# Mutating a minibinder against a bacterial peptidyl-prolyl cis-trans isomerase

The target is a bacterial peptidyl-prolyl cis-trans isomerase: MSKQVQFETTAGTIVIELDAERAPVTVANFLDYVKKGHYDGTIFHRVIKGFMIQGGGFEPGMKQKPTGEGIENEAKNGLRNQRYTLAMARTSDPHSASAQFFINTSDNGFLDNDRAQDGWGYAVFGKVVSGTEVVDLIERARTGRNGGHNDVPLEDVRIDRATEVV

The starting design is a 77-residue minibinder: EVLDEDEIEVKGKKYKMAIYAPGKKATEEALEAVKEIIKENAEELIKEAEESLDLPNLIVLRVGGYLFIVYLKEIKQ

The predicted pose of the binder on its target:
């Protein structure tokens, strides 16, 4: 049974369908962060036109939000990093994802488990089912360097509220 | 697609390198240009990647109207 999450953003509303059957650990983790309000007030802090938009880790001013333990990487689940799918961001440790996610704005097959250089890739756990035009607006944001971070939107694109759609 | 894979050596350390182009297929000319940029700037690109606080830490280059994603990871052996 699929579940949905709505992001109300300063660029508009995005609705995401989650694949709990293929990515059960990842979806449970994502929903826990949604339920505790973690994503509320966070920004899309890394936007790379032609590649992806990334959020869920920082508040305005690049203030990092605290997270819990990393989860196992479910990239072997058969879901592919196609345009408008969501996947978990992580460190070089494949089992380090916590709250940060990205939305693919291109078909990024090189991130898939069977093609990735580290043998793991990035775990897809959902897809945009409404608001692809909002994703495209965010993708076009002007960006620059902010401290040790690249590709940071010059004007914040904020998730005002993330809610599970019942 | 993976456009190129290699091992490179910079200041006595070895790195695994892979070049990807999301979206439209890069021309041979653009790929050769990005390879030259990487070759000429490898030390600086590695330093920027190591100092970056972005997760995941990937090198992004725009050459000839194409976007290239460059993976560089030190081989510690």
């Amino acid at each position: 049974m699929s579940k949905q999450v709505q992001f109300e953003t300063t660029a508009g509303t995005i609705v995401i369908e989650l694949d709990a059957e293929r990515a059960p650990v990842t979806v449970a983790n994502f929903l826990d962060y949604v339920k505790k309000g973690h994503y509320d007030g966070t920004i899309f802090h890394r936007v790379i036109k032609g590649f992806m938009i990334q959020g869920g880790g920082f508040e305005p001013g690049m203030k990092q939000k605290p997270t819990g333990e990393g989860i196992e990487n479910e990239a072997k689940n058969g879901l592919r990093n196609q345009r408008y799918t969501l996947a978990m961001a992580r460190t070089s440790d494949p089992h380090s994802a916590s709250a940060q996610f990205f939305i693919n704005t291109s078909d990024n097959g090189f991130l898939d488990n069977d093609r990735a250089q580290d043998g793991w890739g990035y775990a897809v756990f959902g897809k945009v089912v409404s608001g692809t035009e909002v994703v495209d607006l965010i993708e076009r944001a002007r960006t620059g360097r902010n401290g040790g971070h690249n590709d940071v939107p010059l004007e914040d694109v904020r998730i005002d509220r993330a809610t599970e759609v019942v | 697609e993976v456009l190129d894979e290699d091992e490179i050596e910079v200041k006595g350390k070895k790195y695994k390198m892979a070049i990807y182009a999301p979206g439209k297929k890069a021309t041979e000319e653009a790929l050769e240009a990005v390879k030259e940029i990487i070759k000429e700037n490898a030390e600086e690109l590695i330093k920027e990647a190591e100092e970056s606080l972005d997760l995941p830490n990937l090198i992004v280059l725009r050459v000839g109207g194409y976007l290239f994603i460059v993976y560089l990871k030190e081989i510690k052996q």

Nothing here was measured in a lab, and both the structures and the effects of the mutations are computational predictions.

## 1. Positions 5 and 69

Mutating the binder's glutamate 5 to asparagine and isoleucine 69 to tyrosine made predicted affinity fall sharply. In the starting design, Glu5 on the first strand hydrogen-bonded to target Gln117, and Ile69 on the fourth lay against target Phe51 and Phe110. The variant could not be placed reliably on the target. A shorter side chain might miss Gln117 and a bulkier one might crowd the aromatic rings, but neither effect was isolated. The starting design remained the parent sequence, the best so far and the basis for further mutations.

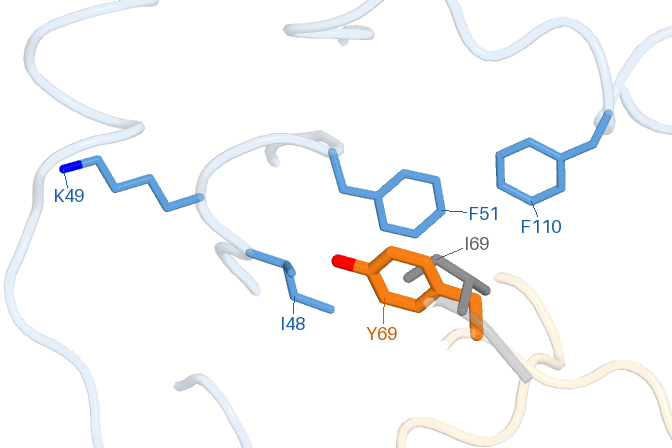
Isoleucine 69 to tyrosine near target Ile48, Lys49, Phe51 and Phe110, with the old side chain gray, the new one orange and the target's residues blue. In every panel, a dashed line is a polar contact in that particular model; only those that persist from model to model count as bonds in the text.

## 2. Positions 18 and 56

Alanine 18 to serine with proline 56 to tyrosine was predicted to be damaging. On the second strand, Ser18 added a hydrogen bond to target Gln117, while binder Glu5 lost its own. In the binder's loop, Tyr56 reached target Met52 and Phe102 and stayed against Tyr122, but lacked the proline's backbone bond to Arg46. Binder Arg62 traded its bond to the backbone of target Lys49 for a salt bridge with Asp151. The new contacts apparently did not repay the losses.

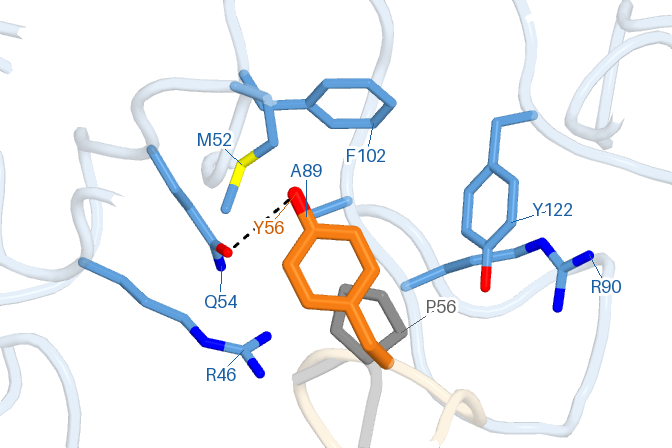
Proline 56 to tyrosine, with target Arg46, Met52, Phe102 and Tyr122.

## 3. Positions 5 and 67

Predicted affinity decreased with glutamate 5 to proline and leucine 67 to phenylalanine. Proline has no polar side chain, and it only grazed target Gln117. Leu67, on the fourth strand, had covered target Ile48, Gly50 and Phe51, whereas the phenylalanine rested only on Lys49. Binder Arg62 also lost its bond to the Lys49 backbone. Either mutation could have contributed.

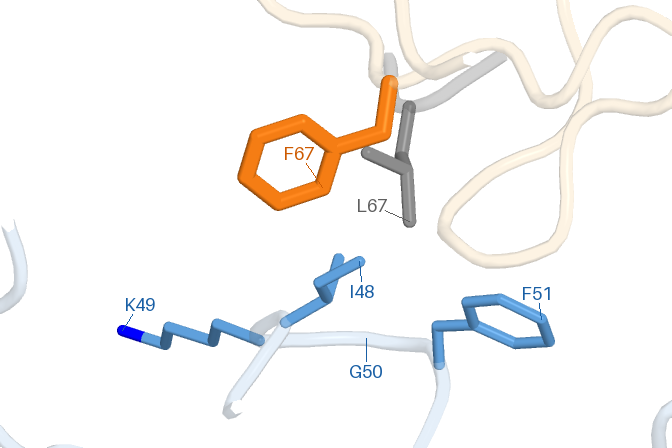
Leucine 67 to phenylalanine, beside target Ile48, Lys49, Gly50 and Phe51.

## 4. Positions 18 and 23

Alanine 18 to valine plus glycine 23 to lysine was predicted to destabilize the complex. Val18 met target Gln117 as the alanine had, and loop residue 23 remained at the fringe of target Ser106. Binder Glu5 lost its hydrogen bond to Gln117. The branched valine may have disturbed that arrangement, though replacing a flexible loop glycine could also have been costly.

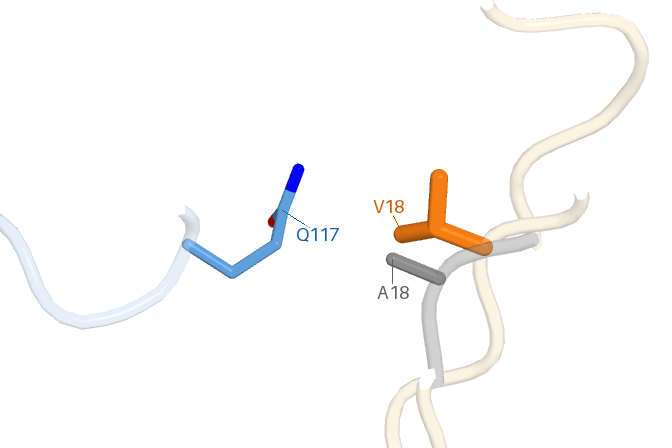
Alanine 18 to valine, next to target Gln117.

## 5. Positions 54 and 58

With aspartate 54 to glutamate and leucine 58 to lysine, predicted affinity fell. Loop residue Asp54 had lain against target Arg46 and hydrogen-bonded to His149 and the Asn150 backbone. The longer glutamate instead bonded to His45 and touched Phe58. On the binder's third strand, Lys58 gave up the leucine's contact with target Phe51 and just brushed Arg46. A charged side chain may be a poor partner for that greasy surface, although the two mutations cannot be separated here.

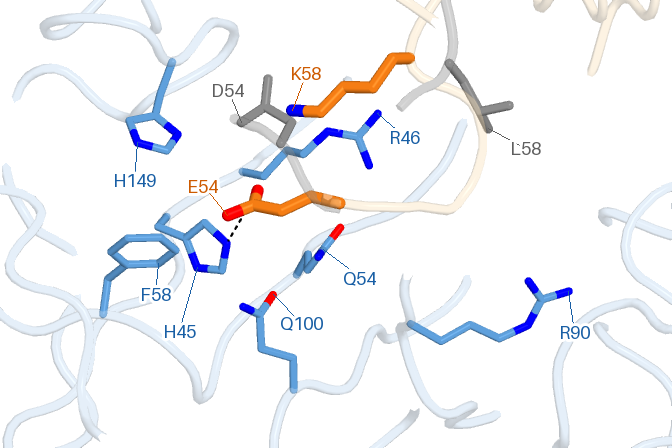
Aspartate 54 to glutamate and leucine 58 to lysine, with target His45, Arg46, Phe58 and His149.

## 6. Positions 51 and 56

Glutamate 51 to serine with proline 56 to tyrosine was predicted to be tolerated, with no real gain, so the parent sequence stayed. Binder position 51, in the helix, made no lasting target contact in either form. This time Tyr56 lay against target Thr91 and Ser92, and its backbone bonded to Tyr122. Since the same tyrosine sat differently in variant 2, this loop seems able to adopt more than one arrangement.

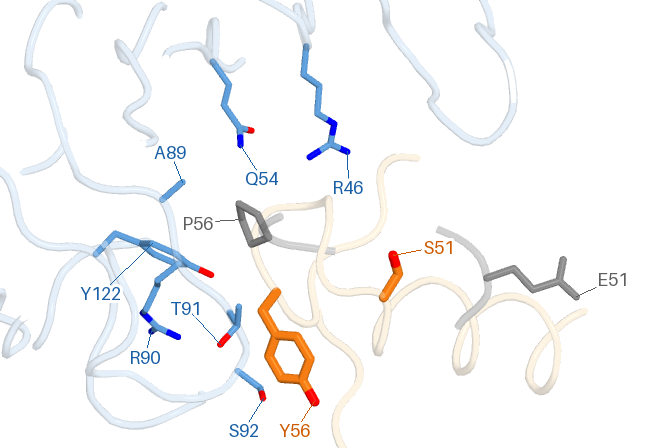
Proline 56 to tyrosine and glutamate 51 to serine, with target Arg46, Thr91, Ser92 and Tyr122.

## 7. Position 67

Leucine 67 to phenylalanine on its own lowered predicted affinity. The ring touched target Lys49, Gly50 and Phe51 but left Ile48. Binder Pro56 gained contact with target Arg90, and binder Arg62 again swapped the Lys49 backbone for Asp151. Both variants with Phe67 lost the same Ile48 contact and Lys49 bond, suggesting that leucine fits this turn of the target better than a broad, flat ring.

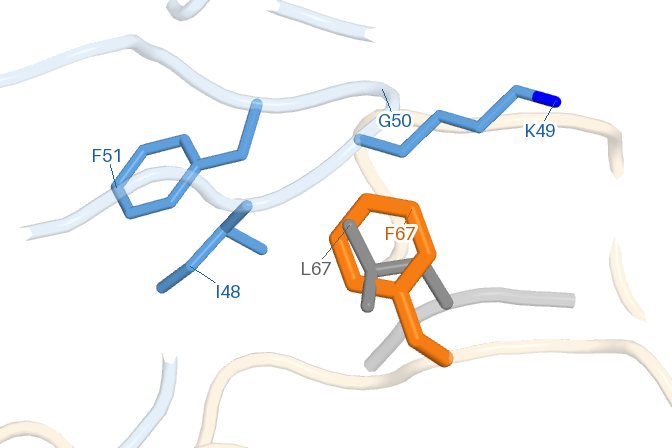
Leucine 67 to phenylalanine as a single mutation, with target Ile48, Lys49, Gly50 and Phe51.

## 8. Position 54

Aspartate 54 to leucine left predicted affinity about level, and it was not kept. The hydrogen bonds to target His149 and Asn150 disappeared, as did binder Arg62's bond to target Lys49. In exchange, Leu54 nestled against target Ala89, Arg90 and Gln100, with a backbone bond to Arg46. The aspartate's acidic group therefore looked dispensable.

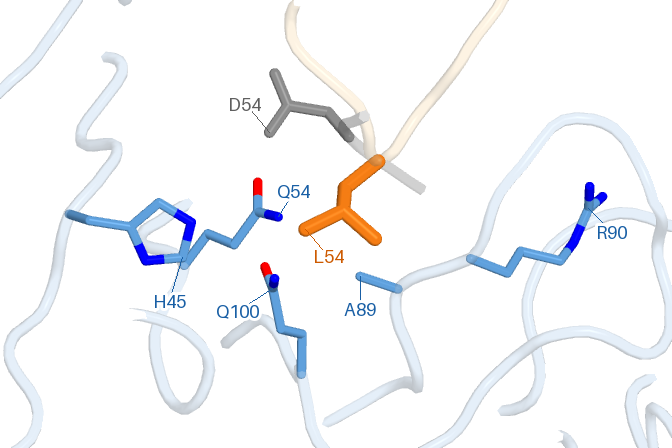
Aspartate 54 to leucine near target Ala89, Arg90 and Gln100, with the old binder laid onto the new pose.

## 9. Position 54

Predicted affinity rose when aspartate 54 was mutated to glycine. The aspartate's contacts gave way to a backbone-to-backbone hydrogen bond with target Arg90, and the backbone of neighboring binder Leu53 gained a bond to target Gln54. Glycine has no side chain and allows unusual backbone angles, which may have let the loop settle in a way that aspartate, glutamate and leucine did not. This variant became the parent sequence.

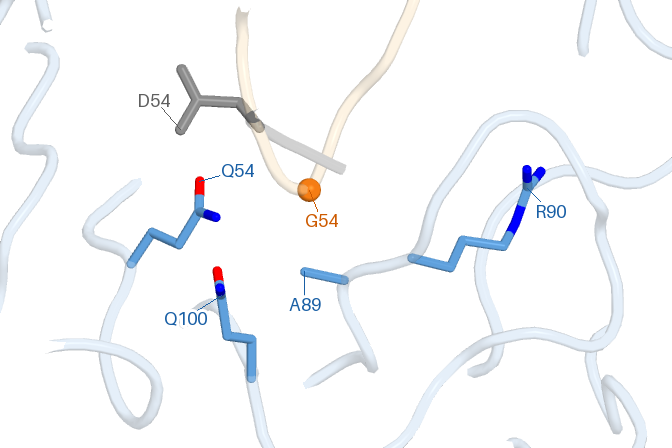
Aspartate 54 to glycine near target Gln54, Ala89, Arg90 and Gln100, with the old binder laid onto the new pose.

## 10. Positions 28 and 60

Glutamate 28 to lysine with valine 60 to proline was predicted to be advantageous. Helix position 28 had no persistent target contact before or after, and Pro60 on the third strand leaned on target Ile48 as the valine had. In the loop, binder Leu53 gained contact with target His149, while binder Leu55 and Pro56 left target Phe51 and Ser92, respectively. These shifts did not clearly explain the gain or assign it to either mutation. Both were carried forward.

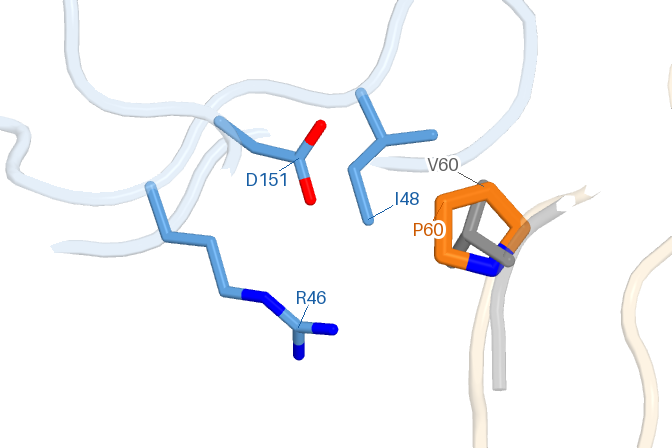
Valine 60 to proline, with target Arg46, Ile48 and Asp151.

## 11. Positions 2 and 24

Valine 2 to proline and lysine 24 to glutamine were together predicted to stabilize the complex. Both sit in binder loops, and neither position engaged the target consistently. However, binder Pro22 and Leu58 each gained contact with target Phe110. The benefit may have been indirect, through a small change in how the binder sat against that ring. The pair joined the parent sequence.

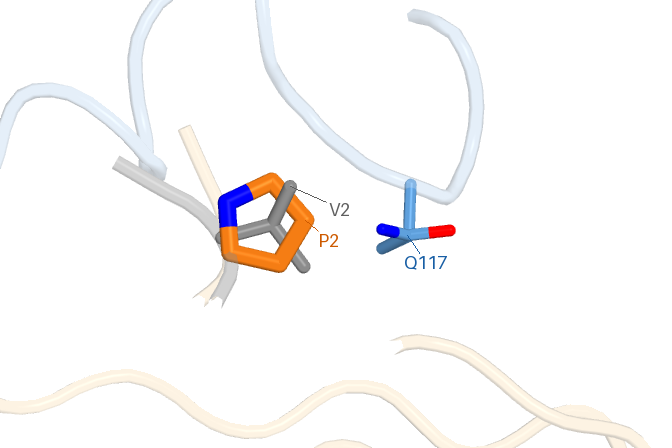
Valine 2 to proline, with target Gln117.

## 12. Positions 18 and 20

Predicted affinity decreased after alanine 18 was mutated to methionine and tyrosine 20 to isoleucine. Met18 still touched target Gln117. Ile20, on the same strand, preserved contact with target Phe110 but could not make the tyrosine's hydrogen bond to Gln117. Tyrosine probably suits this spot because it offers both a ring and a hydroxyl, though the larger methionine may share the blame.

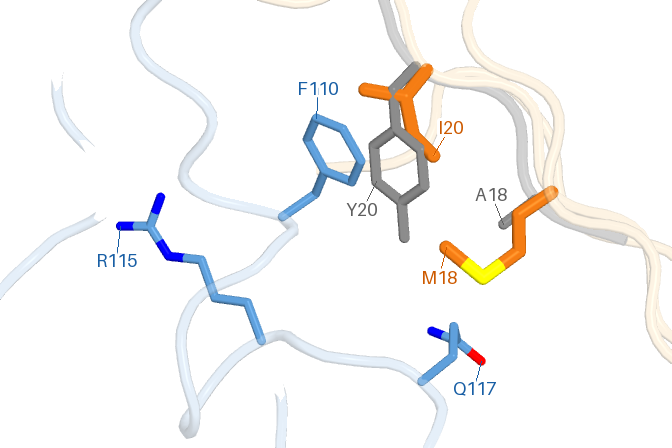
Tyrosine 20 to isoleucine and alanine 18 to methionine, with target Phe110, Arg115 and Gln117.

## 13. Position 48

Glutamate 48 to serine was predicted to be tolerated, without enough change to replace the parent sequence. From the binder's helix, Glu48 had hydrogen-bonded to target Asn150 while sitting near the similarly charged Asp151. The short serine hardly reached Asn150. Losing a hydrogen bond and relieving a repulsion may have roughly cancelled out.

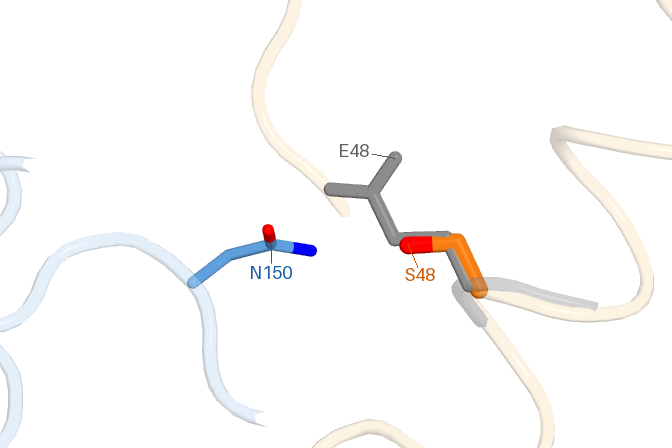
Glutamate 48 to serine, beside target Asn150.

## 14. Position 57

Asparagine 57 to isoleucine made predicted affinity fall steeply. Both versions of this loop residue only skimmed target Ser92, so its direct contacts did not explain the result. Nearby, binder Leu55, Pro56 and Leu58 gained contacts with target Ala89, Arg90 and Leu111, respectively. Farther away, binder Glu5, Ala18 and Tyr20 all lost their hold on target Gln117. Asparagine often supports tight turns that branched isoleucine disfavors, so a reshaped loop may have tilted the binder's sheet away.

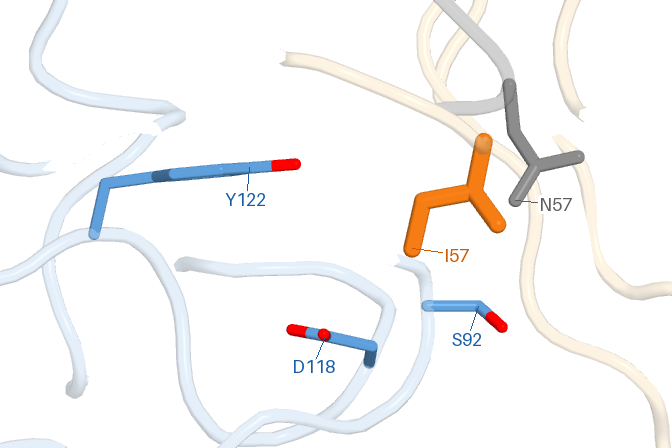
Asparagine 57 to isoleucine, with target Ser92, Asp118 and Tyr122.

## 15. Position 58

Leucine 58 to glutamate was predicted to be damaging. The glutamate left target Phe110 for Phe51, Leu111 and Tyr122, hydrogen-bonding to the tyrosine. Meanwhile, binder Glu48 lost its bond to target Asn150, and binder Ser52 lost its bond to target Arg46. Placing a charge among hydrophobic side chains probably cost more than the new hydrogen bond returned.

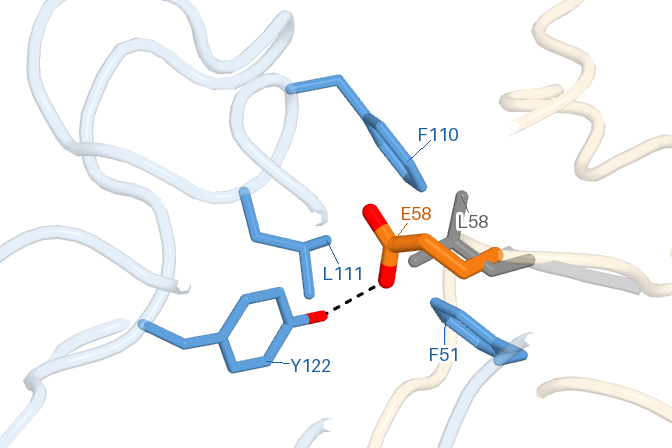
Leucine 58 to glutamate, among target Phe51, Phe110, Leu111 and Tyr122.

## 16. Position 53

Predicted affinity hardly moved with leucine 53 to isoleucine, and the leucine stayed. In the parent sequence, this loop residue touched target Phe58 and His149 and bonded through its backbone to Arg46 and Gln54. Isoleucine retained only the Gln54 bond. The contacts did not show why so much could go at so little cost.

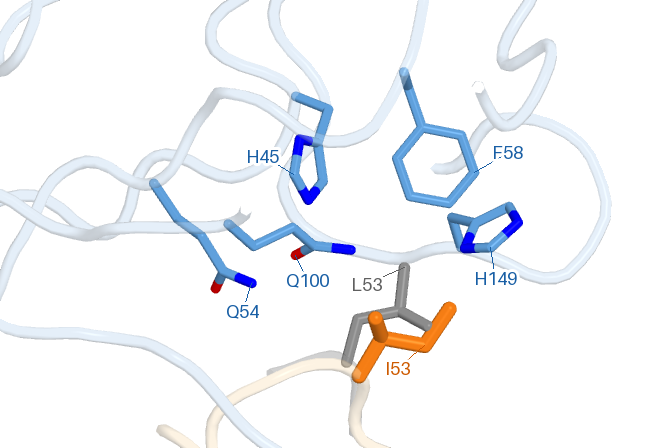
Leucine 53 to isoleucine, with target Gln54, Phe58 and His149.

## 17. Positions 52 and 58

Serine 52 to glutamate with leucine 58 to glutamine was predicted to destabilize the complex. In the loop, Glu52 replaced the serine's hydrogen bond to target Arg46 with a salt bridge, touched His149 and bonded to the Asn150 backbone. However, binder Leu53 lost its backbone bond to Arg46, binder Glu48 lost Asn150, and Gln58 moved from target Phe110 to Leu111. Every variant with a polar residue at binder position 58 fared worse, which hints at a need for hydrophobicity there, though only glutamate was tested alone.

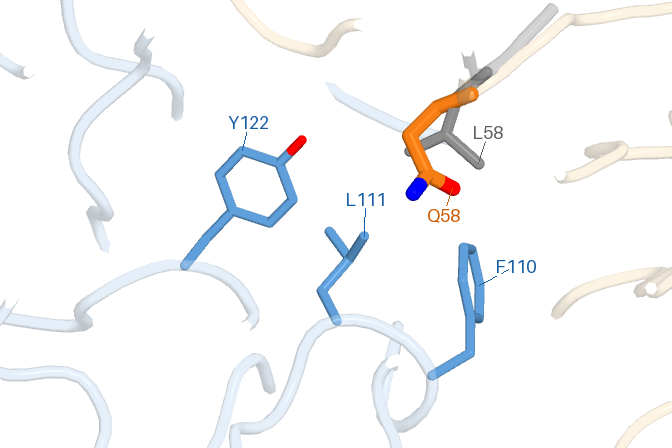
Leucine 58 to glutamine, with target Phe110, Leu111 and Tyr122.

## 18. Positions 24 and 55

Glutamine 24 to lysine, a reversion, combined with leucine 55 to phenylalanine lowered predicted affinity. Position 24 still had no stable target contact. Loop residue Leu55 had sat among target Met52, Phe102, Leu111 and Tyr122, and the phenylalanine exchanged Leu111 for Phe51. Binder Leu53 lost its bond to target Arg46, and binder Leu58 left target Phe110. The ring may have been too large for the pocket, but the reversion also undid part of an earlier favorable pair.

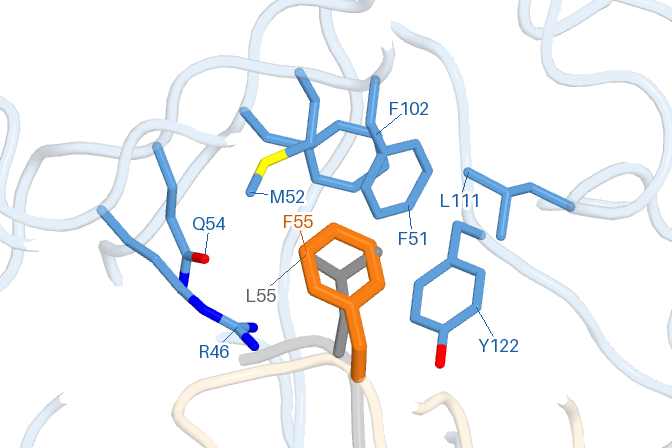
Leucine 55 to phenylalanine, with target Phe51, Met52, Phe102, Leu111 and Tyr122.

## What the predictions favor for this target

The best design was variant 11, with a confidently modelled interface and far higher predicted affinity than the start. It combined aspartate 54 to glycine, glutamate 28 to lysine, valine 60 to proline, valine 2 to proline and lysine 24 to glutamine. Only the glycine's benefit was isolated.

Its sequence was: EPLDEDEIEVKGKKYKMAIYAPGQKATKEALEAVKEIIKENAEELIKEAEESLGLPNLIPLRVGGYLFIVYLKEIKQ

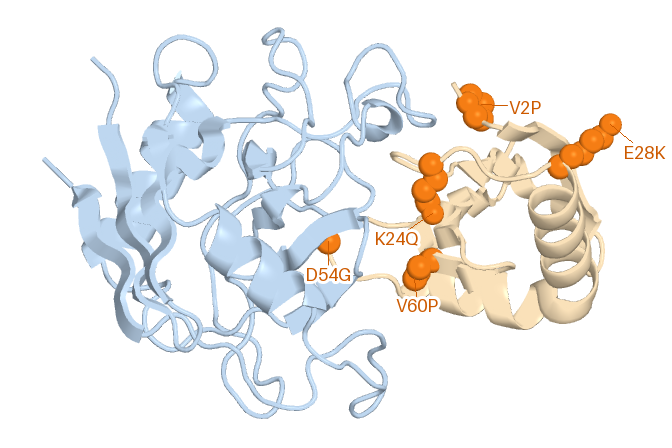
The final complex, with the target pale blue, the binder pale orange and the side chains that differ from the start as orange spheres.

The predictions favor a binder loop that reaches the target through its backbone, with Leu53 bonding to target Arg46 and Gln54, and Gly54 to target Arg90. Binder Leu55 supplies a medium-sized hydrophobic side chain for the pocket of target Met52, Phe102, Leu111 and Tyr122. Binder Asn57 is best retained despite its slight contact, while positions 48 and 53 allowed some variation.

On the binder's sheet, the predictions favor aliphatic side chains at 58, 60, 67 and 69 against target Ile48, Phe51 and Phe110, with Arg62 bonding to the backbone of target Lys49. Target Gln117 appears to want hydrogen-bonding partners at binder positions 5 and 20, with alanine at 18 and Tyr71 alongside, although the mutations in this patch all came in pairs.

The predictions argue against a polar or charged residue at binder position 58, phenylalanine at 67 and isoleucine at 57, and more tentatively against large rings at 55 and 69. Above all, they disfavor adding local contacts at the price of the bonds to target Gln117 or the hydrophobic contact with Phe110.